# Side-chain chemistry at a minibinder interface with corrinoid adenosyltransferase

The site on corrinoid adenosyltransferase poses a mixed chemical problem. An extended N-terminal segment, a pair of short strands, a patch of helices and a charged loop place hydrophobic side chains among charges and exposed backbone groups. A binder must cover the nonpolar surface while supplying partners for the polar atoms that it shields from water.

The target sequence is: MTVNLTRIYTKLGDGGETHLGDMSRVPKTHPRIEAYGAVDELNAQLGVTLTVAGLPEAYAAWLRRVQNDLFDVGADLAVPHGGDRDRLRVHAGYTTWLEQACDEVNAGLAPLKSFVLPGGTPAAAHLHVARTVCRRAERRALGVDDGNPEVVRYLNRLSDLLFILSRGANGGDEPLWEPGASHQPPPPGAQDS

The starting design, a helical minibinder of 89 residues, is: QKFDITISGLDKIKKEFKNYSALEQFNILISIAEFILNDDLSAEEEEKALRAYHELMMRFLKKYMQSEKYGGQARFLQVLLYFVILLMN

The two are predicted to dock like this:
Amino acid sequence: MTVNLTRIYTKLGDGGETHLGDMSRVPKTHPRIEAYGAVDELNAQLGVTLTVAGLPEAYAAWLRRVQNDLFDVGADLAVPHGGDRDRLRVHAGYTTWLEQACDEVNAGLAPLKSFVLPGGTPAAAHLHVARTVCRRAERRALGVDDGNPEVVRYLNRLSDLLFILSRGANGGDEPLWEPGASHQPPPPGAQDS
Amino acid sequence: QKFDITISGLDKIKKEFKNYSALEQFNILISIAEFILNDDLSAEEEEKALRAYHELMMRFLKKYMQSEKYGGQARFLQVLLYFVILLMN
């Protein structure tokens, strides 16, 4: 199934209002607009992550699947959830798939013994950025009064997957929080004189 | 199959929609989305066409979302609405 889109840009949103999926007009700051806007941003961050050299191919394949799932998430958020079977809706199977991916990566990692500092390899760093954007998208989805709760579950689990993938992208050798670092002397040259 | 879409023709399309086959209905909706995103429309014309898309999409989803044969088309049309709305933000 395809479309043929050429011009693409529109004028309808120029006045600071837009439409929800039920065609009501709302400010662009409406909670539902912010929710699927944050999902769109998350999907773009995954696109950035997919360009990074050294990202394992298994992770890239999973992230491409997630990018497709995020279109379904956005489509669900755009239309008020009424429990009706005549709408595309995110279901529990989307989240179950994420859990299986988490378990697969975790099977190759040692137990985590401290708190992770976000960073490491370029792939891990981008996965951490995507993780934090995903968590914000979850908070925005929670602000939607009549939203599908499976959307929130999916975004919550996706943030867990992105964390676990960041560990894998560091080879299980990620930077860790050090207890008491604030009690160490200042670095050389930081002295008042 | 492509359908010719014009602002003045939308009311006739909506009235006659039930008489089209499922694939024709799908292609009408694709043509309306292409009209919105390919033609040089005013904001008022974009709104009229978008409302027609939404109305006809909802009729299609109600009939075909649970269809084994056309459920894929129904899902595609809902994702397409999301994409169109996203571009308007």
């Amino acid at each position: 199934m395809t479309v043929n889109l050429t011009r693409i840009y529109t004028k309808l949103g120029d006045g600071g209002e837009t439409h929800l999926g039920d065609m009501s007009r709302v400010p662009k700051t409406h909670p539902r607009i912010e929710a699927y806007g944050a999902v769109d941003e998350l999907n773009a961050q995954l696109g950035v992550t997919l360009t990074v050299a050294g990202l394992p191919e298994a992770y890239a394949a999973w992230l491409r699947r997630v990018q497709n799932d995020l279109f379904d998430v956005g489509a669900d958020l755009a239309v008020p959830h009424g429990g009706d079977r005549d709408r595309l809706r995110v279901h529990a199977g989307y989240t179950t798939w994420l859990e299986q991916a988490c378990d697969e990566v975790n099977a190759g990692l040692a137990p985590l013994k401290s708190f992770v500092l976000p960073g490491g390899t370029p792939a891990a760093a981008h996965l951490h950025v995507a993780r934090t954007v995903c968590r914000r998208a979850e908070r925005r989805a929670l602000g939607v009064d009549d939203g599908n709760p499976e959307v929130v579950r999916y975004l919550n689990r996706l943030s867990d997957l992105l964390f676990i993938l960041s560990r894998g992208a560091n080879g299980g050798d990620e930077p860790l929080w050090e207890p008491g670092a604030s009690h160490q002397p200042p670095p050389p040259g930081a002295q008042d004189s | 199959q492509k359908f010719d879409i014009t602002i003045s023709g939308l009311d006739k399309i909506k009235k006659e929609f039930k008489n089209y086959s499922a694939l024709e209905q799908f292609n009408i909706l694709i043509s309306i989305a292409e009209f919105i995103l390919n033609d040089d429309l005013s904001a008022e014309e974009e709104e009229k066409a978008l409302r027609a898309y939404h109305e006809l999409m909802m009729r299609f989803l109600k009939k075909y979302m649970q269809s084994e044969k056309y459920g894929g088309q129904a899902r595609f049309l809902q994702v397409l609405l999301y994409f169109v709305i996203l571009l308007m933000n």

All structures described here are predictions, and every change in binding is a computational model's assessment of them rather than a measurement.

Helix 2 of the binder runs along the target's N-terminal segment. Helix 3 crosses the strands around target His19 and Met23 and reaches the loop containing target Arg87, while helix 4 lies against the target's helices and touches each of the other regions. Each round mutates the parent sequence, meaning the best design so far, and is judged against it.

## The binder's C-terminus and helices 3 and 4

Round 1 changes binder Leu61 to Asn and Asn89 to Val, a pair predicted to be neutral. Position 61, in helix 3, only grazes target Asp86 with either side chain. At the C-terminus, Asn89 hydrogen-bonds to target Thr18 and, through its backbone, to Lys28, whereas Val89 packs against target Ile33 and Tyr36. Polar contacts appear to be traded for hydrophobic ones of similar worth, and the parent sequence stands.

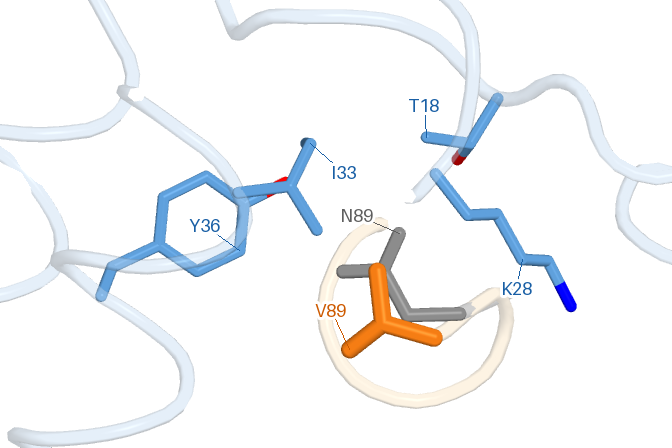
Binder Asn89 to Val near target Thr18, Lys28, Ile33 and Tyr36, with the old side chain in gray, the new one in orange and target residues in blue. Throughout, dashed lines are the polar contacts of just the one model drawn; the text follows the consensus of the predictions, so the two can differ.

In round 2, binder Glu46 to Gln and Arg75 to His are together predicted to improve binding. In helix 3, Gln46 keeps the glutamate's packing on target Thr10 and Leu12 and its hydrogen bond to the Lys11 backbone, but gives up packing on Lys11 and a bond to the Leu12 backbone. In helix 4, His75 still rests on target Leu88 and adds a hydrogen bond to Asp72. Binder Met88 also gains contact with target His19. The new bond to Asp72, or the removal of a charge from beside Leu12, could explain the gain. Neither mutation is tested alone, and both enter the parent sequence.

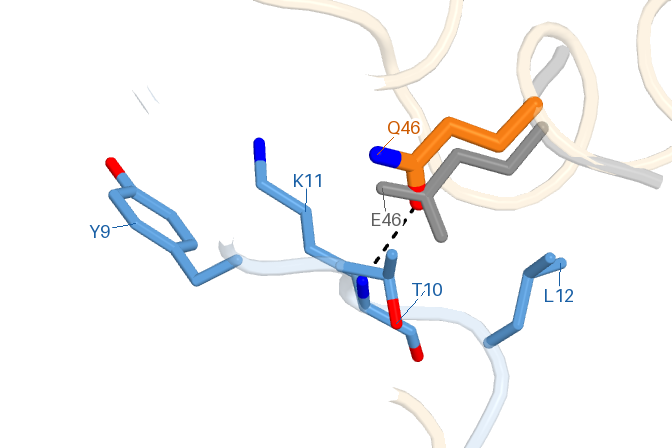
Binder Glu46 to Gln, shown with target Tyr9, Thr10, Lys11 and Leu12.

Binder Arg51 to Phe, in round 3, is predicted to be harmless. This helix 3 arginine packs on target Met23 and hydrogen-bonds to its backbone. The phenyl ring cannot make that bond, but it covers His19 as well as Met23, which may compensate. Elsewhere, binder Glu47 gains contact with target Leu12 and binder Tyr82 loses contact with target Ala78. With no clear advantage, the mutation is not kept.

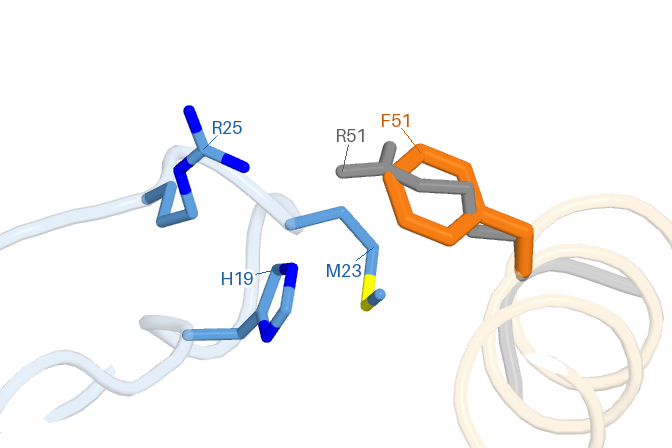
Binder Arg51 to Phe beside target His19, Met23 and Arg25.

Round 4 changes binder Gln78 to Asp, which is predicted to improve binding greatly. From helix 4, the glutamine packs on target Arg87 and Leu88 and hydrogen-bonds to Arg87 and to the Leu88 backbone. Aspartate preserves the Leu88 contacts and forms a salt bridge with Arg87. A carboxylate complements the guanidinium group in both charge and hydrogen bonding, which probably outweighs the lost packing on Arg87 and that of binder Ala43 on target Lys11. Because the mutation is made alone, the gain can be assigned to it, and Asp78 joins the parent sequence.

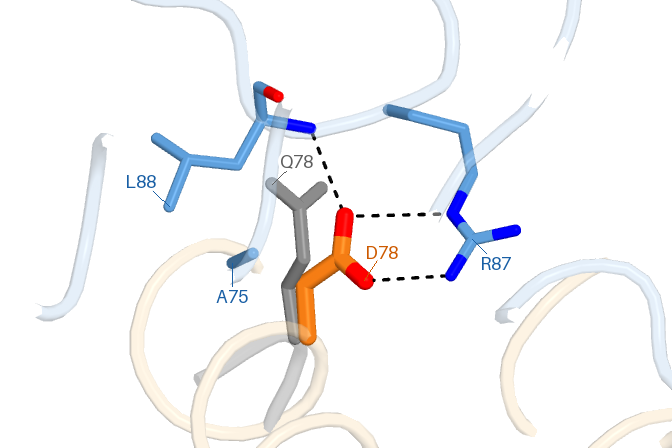
Binder Gln78 to Asp with target Ala75, Arg87 and Leu88.

## Contacts with the target's N-terminus and strands

The round 5 variant, with binder Phe76 to Leu and Leu81 to Asn in helix 4, scores far below the parent sequence and is dropped. Phe76 spans target Met1, Thr2 and Val3, while the smaller leucine reaches only Met1. Asn81 replaces packing on target Gly21 with a hydrogen bond to its backbone. Binder Gln46 and His54 also gain bonds to the target backbone, but binder Leu37 loses its backbone pairing with target Arg7 and Ile8 and its packing on Ile8. The added bonds seem a poor exchange for a looser hold on the N-terminal segment.

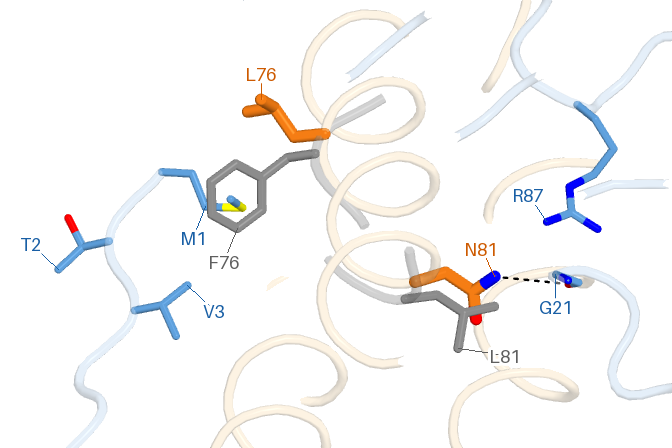
Binder Phe76 to Leu and Leu81 to Asn, with target Met1, Thr2, Val3, Gly21 and Arg87.

Binder Arg51 to Gln and His54 to Glu, combined in round 6, are predicted to be strongly deleterious. Both new helix 3 side chains still touch target Met23, but position 51 loses its bond to the Met23 backbone and position 54 no longer packs on Asp22. Binder Leu37 again separates from target Arg7 and Ile8, despite some added packing elsewhere. Since Phe51 tolerates losing the same hydrogen bond, charge is a plausible cause: the pair removes a cation and places an anion near target Asp22. Neither mutation is retained.

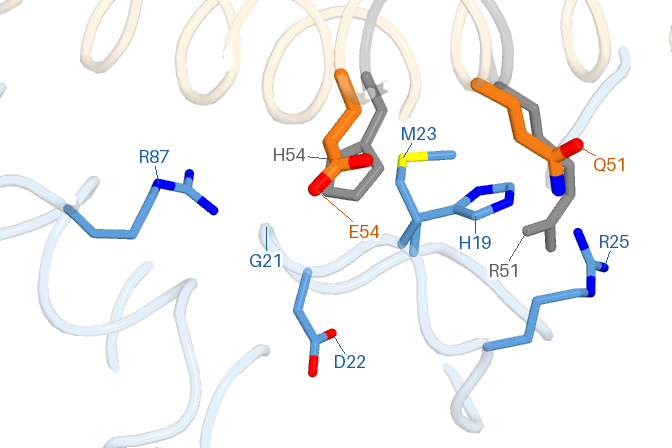
Binder Arg51 to Gln and His54 to Glu among target His19, Gly21, Asp22, Met23, Arg25 and Arg87.

For round 7, binder Leu80 to Gln and Leu81 to Ala are predicted to impair binding severely. In the parent sequence, these helix 4 leucines cover target Val3 and Gly21, respectively. The discarded variant cannot be placed on the target reliably, so its contacts are unknown. Making one side chain polar and truncating the other could weaken the interface or the binder's own packing.

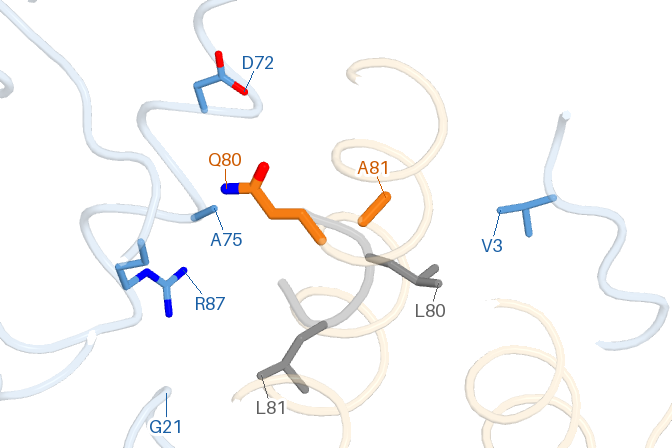
The sites of binder Leu80 to Gln and Leu81 to Ala, with target Val3, Gly21, Asp72, Ala75 and Arg87.

Round 8 changes binder Leu81 to Tyr and Tyr82 to Trp, and the variant scores far below the parent sequence. Tyr81 keeps contact with target Gly21, reaches Met23 and hydrogen-bonds to the Leu20 backbone. Trp82 retains the tyrosine's packing on target Tyr36, Phe71, Gly74 and Ala75, loses Ala78 and bonds to the Gly74 backbone. These contacts do not explain so large a decline, although adjacent bulky rings might strain the fit. Leu81 and Tyr82 stay.

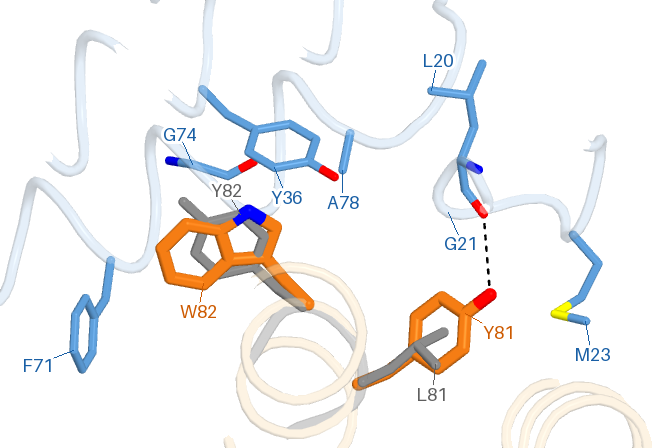
Binder Leu81 to Tyr and Tyr82 to Trp, with target Leu20, Gly21, Met23, Tyr36, Phe71, Gly74 and Ala78.

Round 9 returns to binder Arg51 to Phe, now in the presence of Asp78, and it is predicted to be neutral. The ring again exchanges the bond to the target Met23 backbone for packing on His19, while binder Ala43 and Glu47 pick up contacts with target Lys11 and His19, respectively. Arg51 remains, though its positive charge appears dispensable when an aromatic ring takes its place.

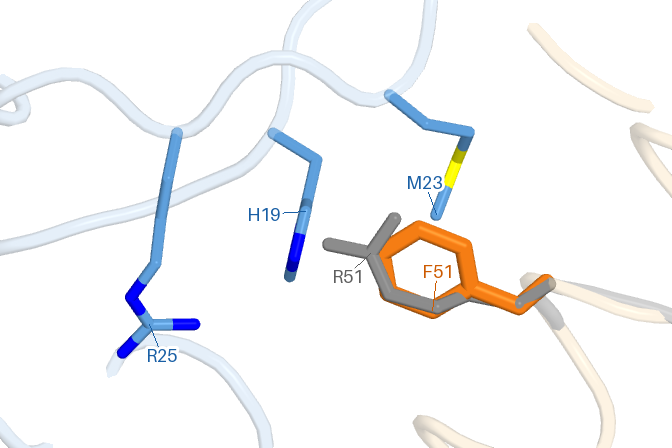
Binder Arg51 to Phe in the Asp78 background, with target His19, Met23 and Arg25.

## Helices 2 and 3 along the target's loops and strands

In round 10, binder Phe26 to Pro and Arg51 to Lys are predicted to be very harmful. The parent's contacts, Phe26 on target Met1 and Arg51 on Met23, cannot be followed into the variant because its placement is uncertain. Lysine conserves the charge, whereas proline removes an aromatic ring and a backbone NH from helix 2. Proline is therefore the likelier cause, but it is not tested alone, and both mutations are set aside.

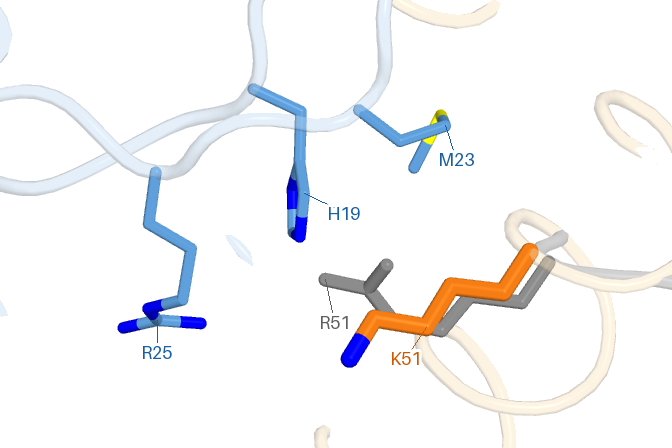
The site of binder Arg51 to Lys, with target His19, Met23 and Arg25.

Binder Arg51 to Leu with Leu81 to Val, in round 11, is predicted to impair binding and is not carried forward. Leu51 packs on target Met23 with neither the arginine's hydrogen bond nor the phenylalanine's reach to His19. The shorter Val81 leaves target Gly21 and only brushes Met23 and Arg87. Small gains along helix 3 accompany the loss of backbone bonds from binder Leu37 to target Arg7 and from binder Leu41 to target Lys11. Reduced coverage of the strand region may contribute to the decline.

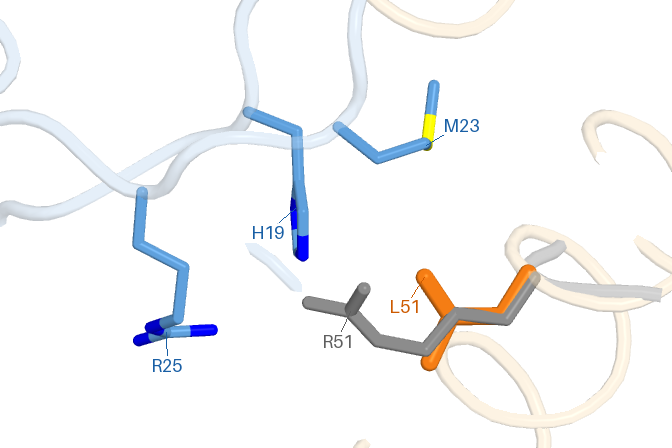
Binder Arg51 to Leu next to target His19, Met23 and Arg25.

Round 12 changes binder Phe26 to Thr and Asn38 to Gln, both in helix 2, and the pair is predicted to be deleterious. Thr26 scarcely reaches target Met1. Asn38 hydrogen-bonds to target Thr6 and to the backbone of Asn4 and Thr6, and packs on Leu5 and Thr6; Gln38, one methylene longer, keeps none of this. The segment appears to slip, as binder Leu37 pairs with target Tyr9 instead of Arg7 and Ile8. A new salt bridge from binder Asp39 to target Arg7 does not rescue the variant, so the parent sequence is unchanged.

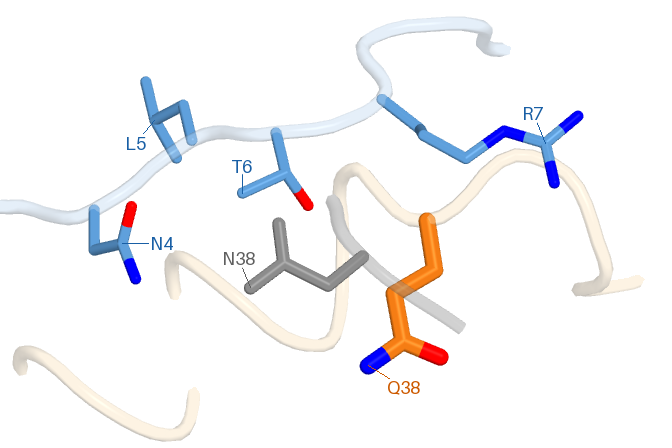
Binder Asn38 to Gln alongside target Asn4, Leu5, Thr6 and Arg7.

With binder Leu50 to Gly and Lys62 to Met, both in helix 3, round 13 scores far below the parent sequence and is rejected. Leu50 packs on target His19 and Met23 in the parent, while Lys62 lies only loosely against Asp86. No dependable bound structure emerges for the variant. Glycine would remove hydrophobic cover and tends to destabilize helices, though the lost charge near Asp86 could also matter.

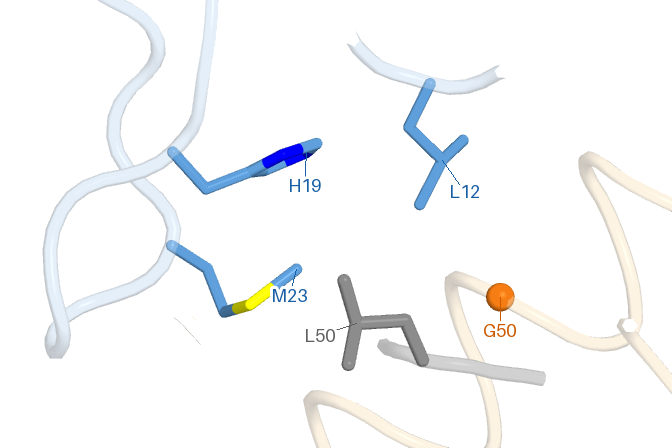
Binder Leu50 to Gly, with the variant laid onto the parent's pose beside target Leu12, His19 and Met23.

## The binder's polar margins and the end of helix 4

Round 14 changes binder Ile85 to Leu and Met88 to Gln, which together are predicted to be beneficial. Ile85 makes only glancing contacts, whereas leucine, branching farther from the backbone, packs on target His19 and Leu20. Gln88 gives up the methionine's contact with target Thr10 but keeps those with Leu12, His19 and Lys28. It also hydrogen-bonds to target Thr18 and to both the side chain and backbone of His19. A closer nonpolar fit and an amide suited to this polar strand may both help. The two mutations enter the parent sequence.

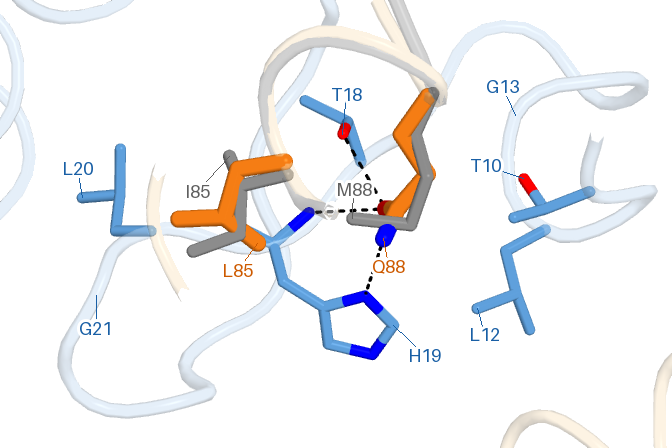
Binder Ile85 to Leu and Met88 to Gln, with target Thr10, Leu12, Gly13, Thr18, His19, Leu20 and Gly21.

Binder Asp40 to Glu, in round 15, is predicted to be neutral. In the loop after helix 2, the aspartate forms salt bridges with target Arg7 and Lys11, while the longer glutamate only packs on Arg7. Contact with target Ile8 passes from binder Leu37 to Phe83, and binder Gln88 loses packing on target Thr18. The salt bridges may contribute little, perhaps because water competes for these charges. Asp40 is retained.

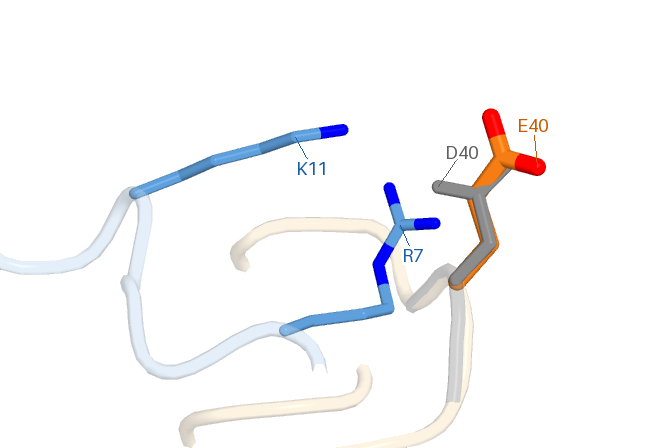
Binder Asp40 to Glu with target Arg7 and Lys11.

## What the target asks of a binder

The best design is that of round 14, which carries Glu46 to Gln, Arg75 to His, Gln78 to Asp, Ile85 to Leu and Met88 to Gln. It scores far above the starting design, and its interface is predicted with confidence.

Its sequence is: QKFDITISGLDKIKKEFKNYSALEQFNILISIAEFILNDDLSAEEQEKALRAYHELMMRFLKKYMQSEKYGGQAHFLDVLLYFVLLLQN

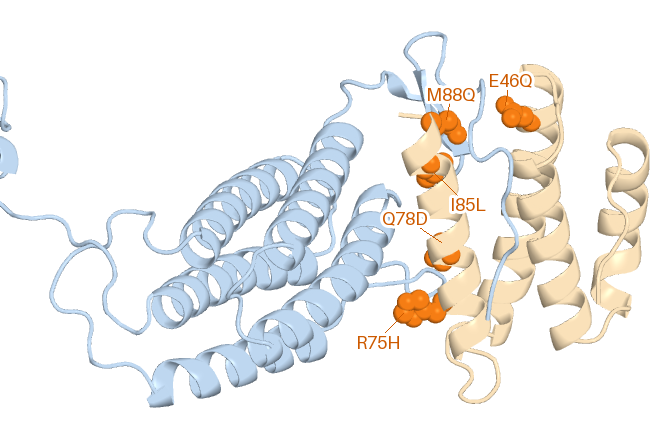
The whole final complex, with the target in pale blue, the binder in pale orange and side chains that differ from the start as orange spheres.

The predictions most clearly favor aspartate at binder position 78, opposite target Arg87. They also favor Gln46 with His75, and Leu85 with Gln88, although each is supported only as a pair. These supply polar partners for the target's Lys11 backbone, Asp72, Thr18 and His19, along with nonpolar cover for His19 and Leu20.

Along the target's N-terminal segment, the predictions favor retaining the binder's hydrophobic Phe26, Phe76 and Leu80, the short amide of Asn38 and the backbone pairing of Leu37. Binder Leu50, His54 and Leu81 cover the strand region, and Tyr82 fits the helical patch. The evidence for these side chains comes from paired mutations, so their individual importance is uncertain. There appears to be more freedom at binder positions 40, 61 and 89, and position 51 accepts arginine or phenylalanine.

The predictions argue against shrinking the hydrophobic side chains, putting proline or glycine into the contacting helices, adding negative charge near target Asp22, or enlarging binder positions 81 and 82 together. They favor new hydrogen bonds where the surrounding fit is preserved.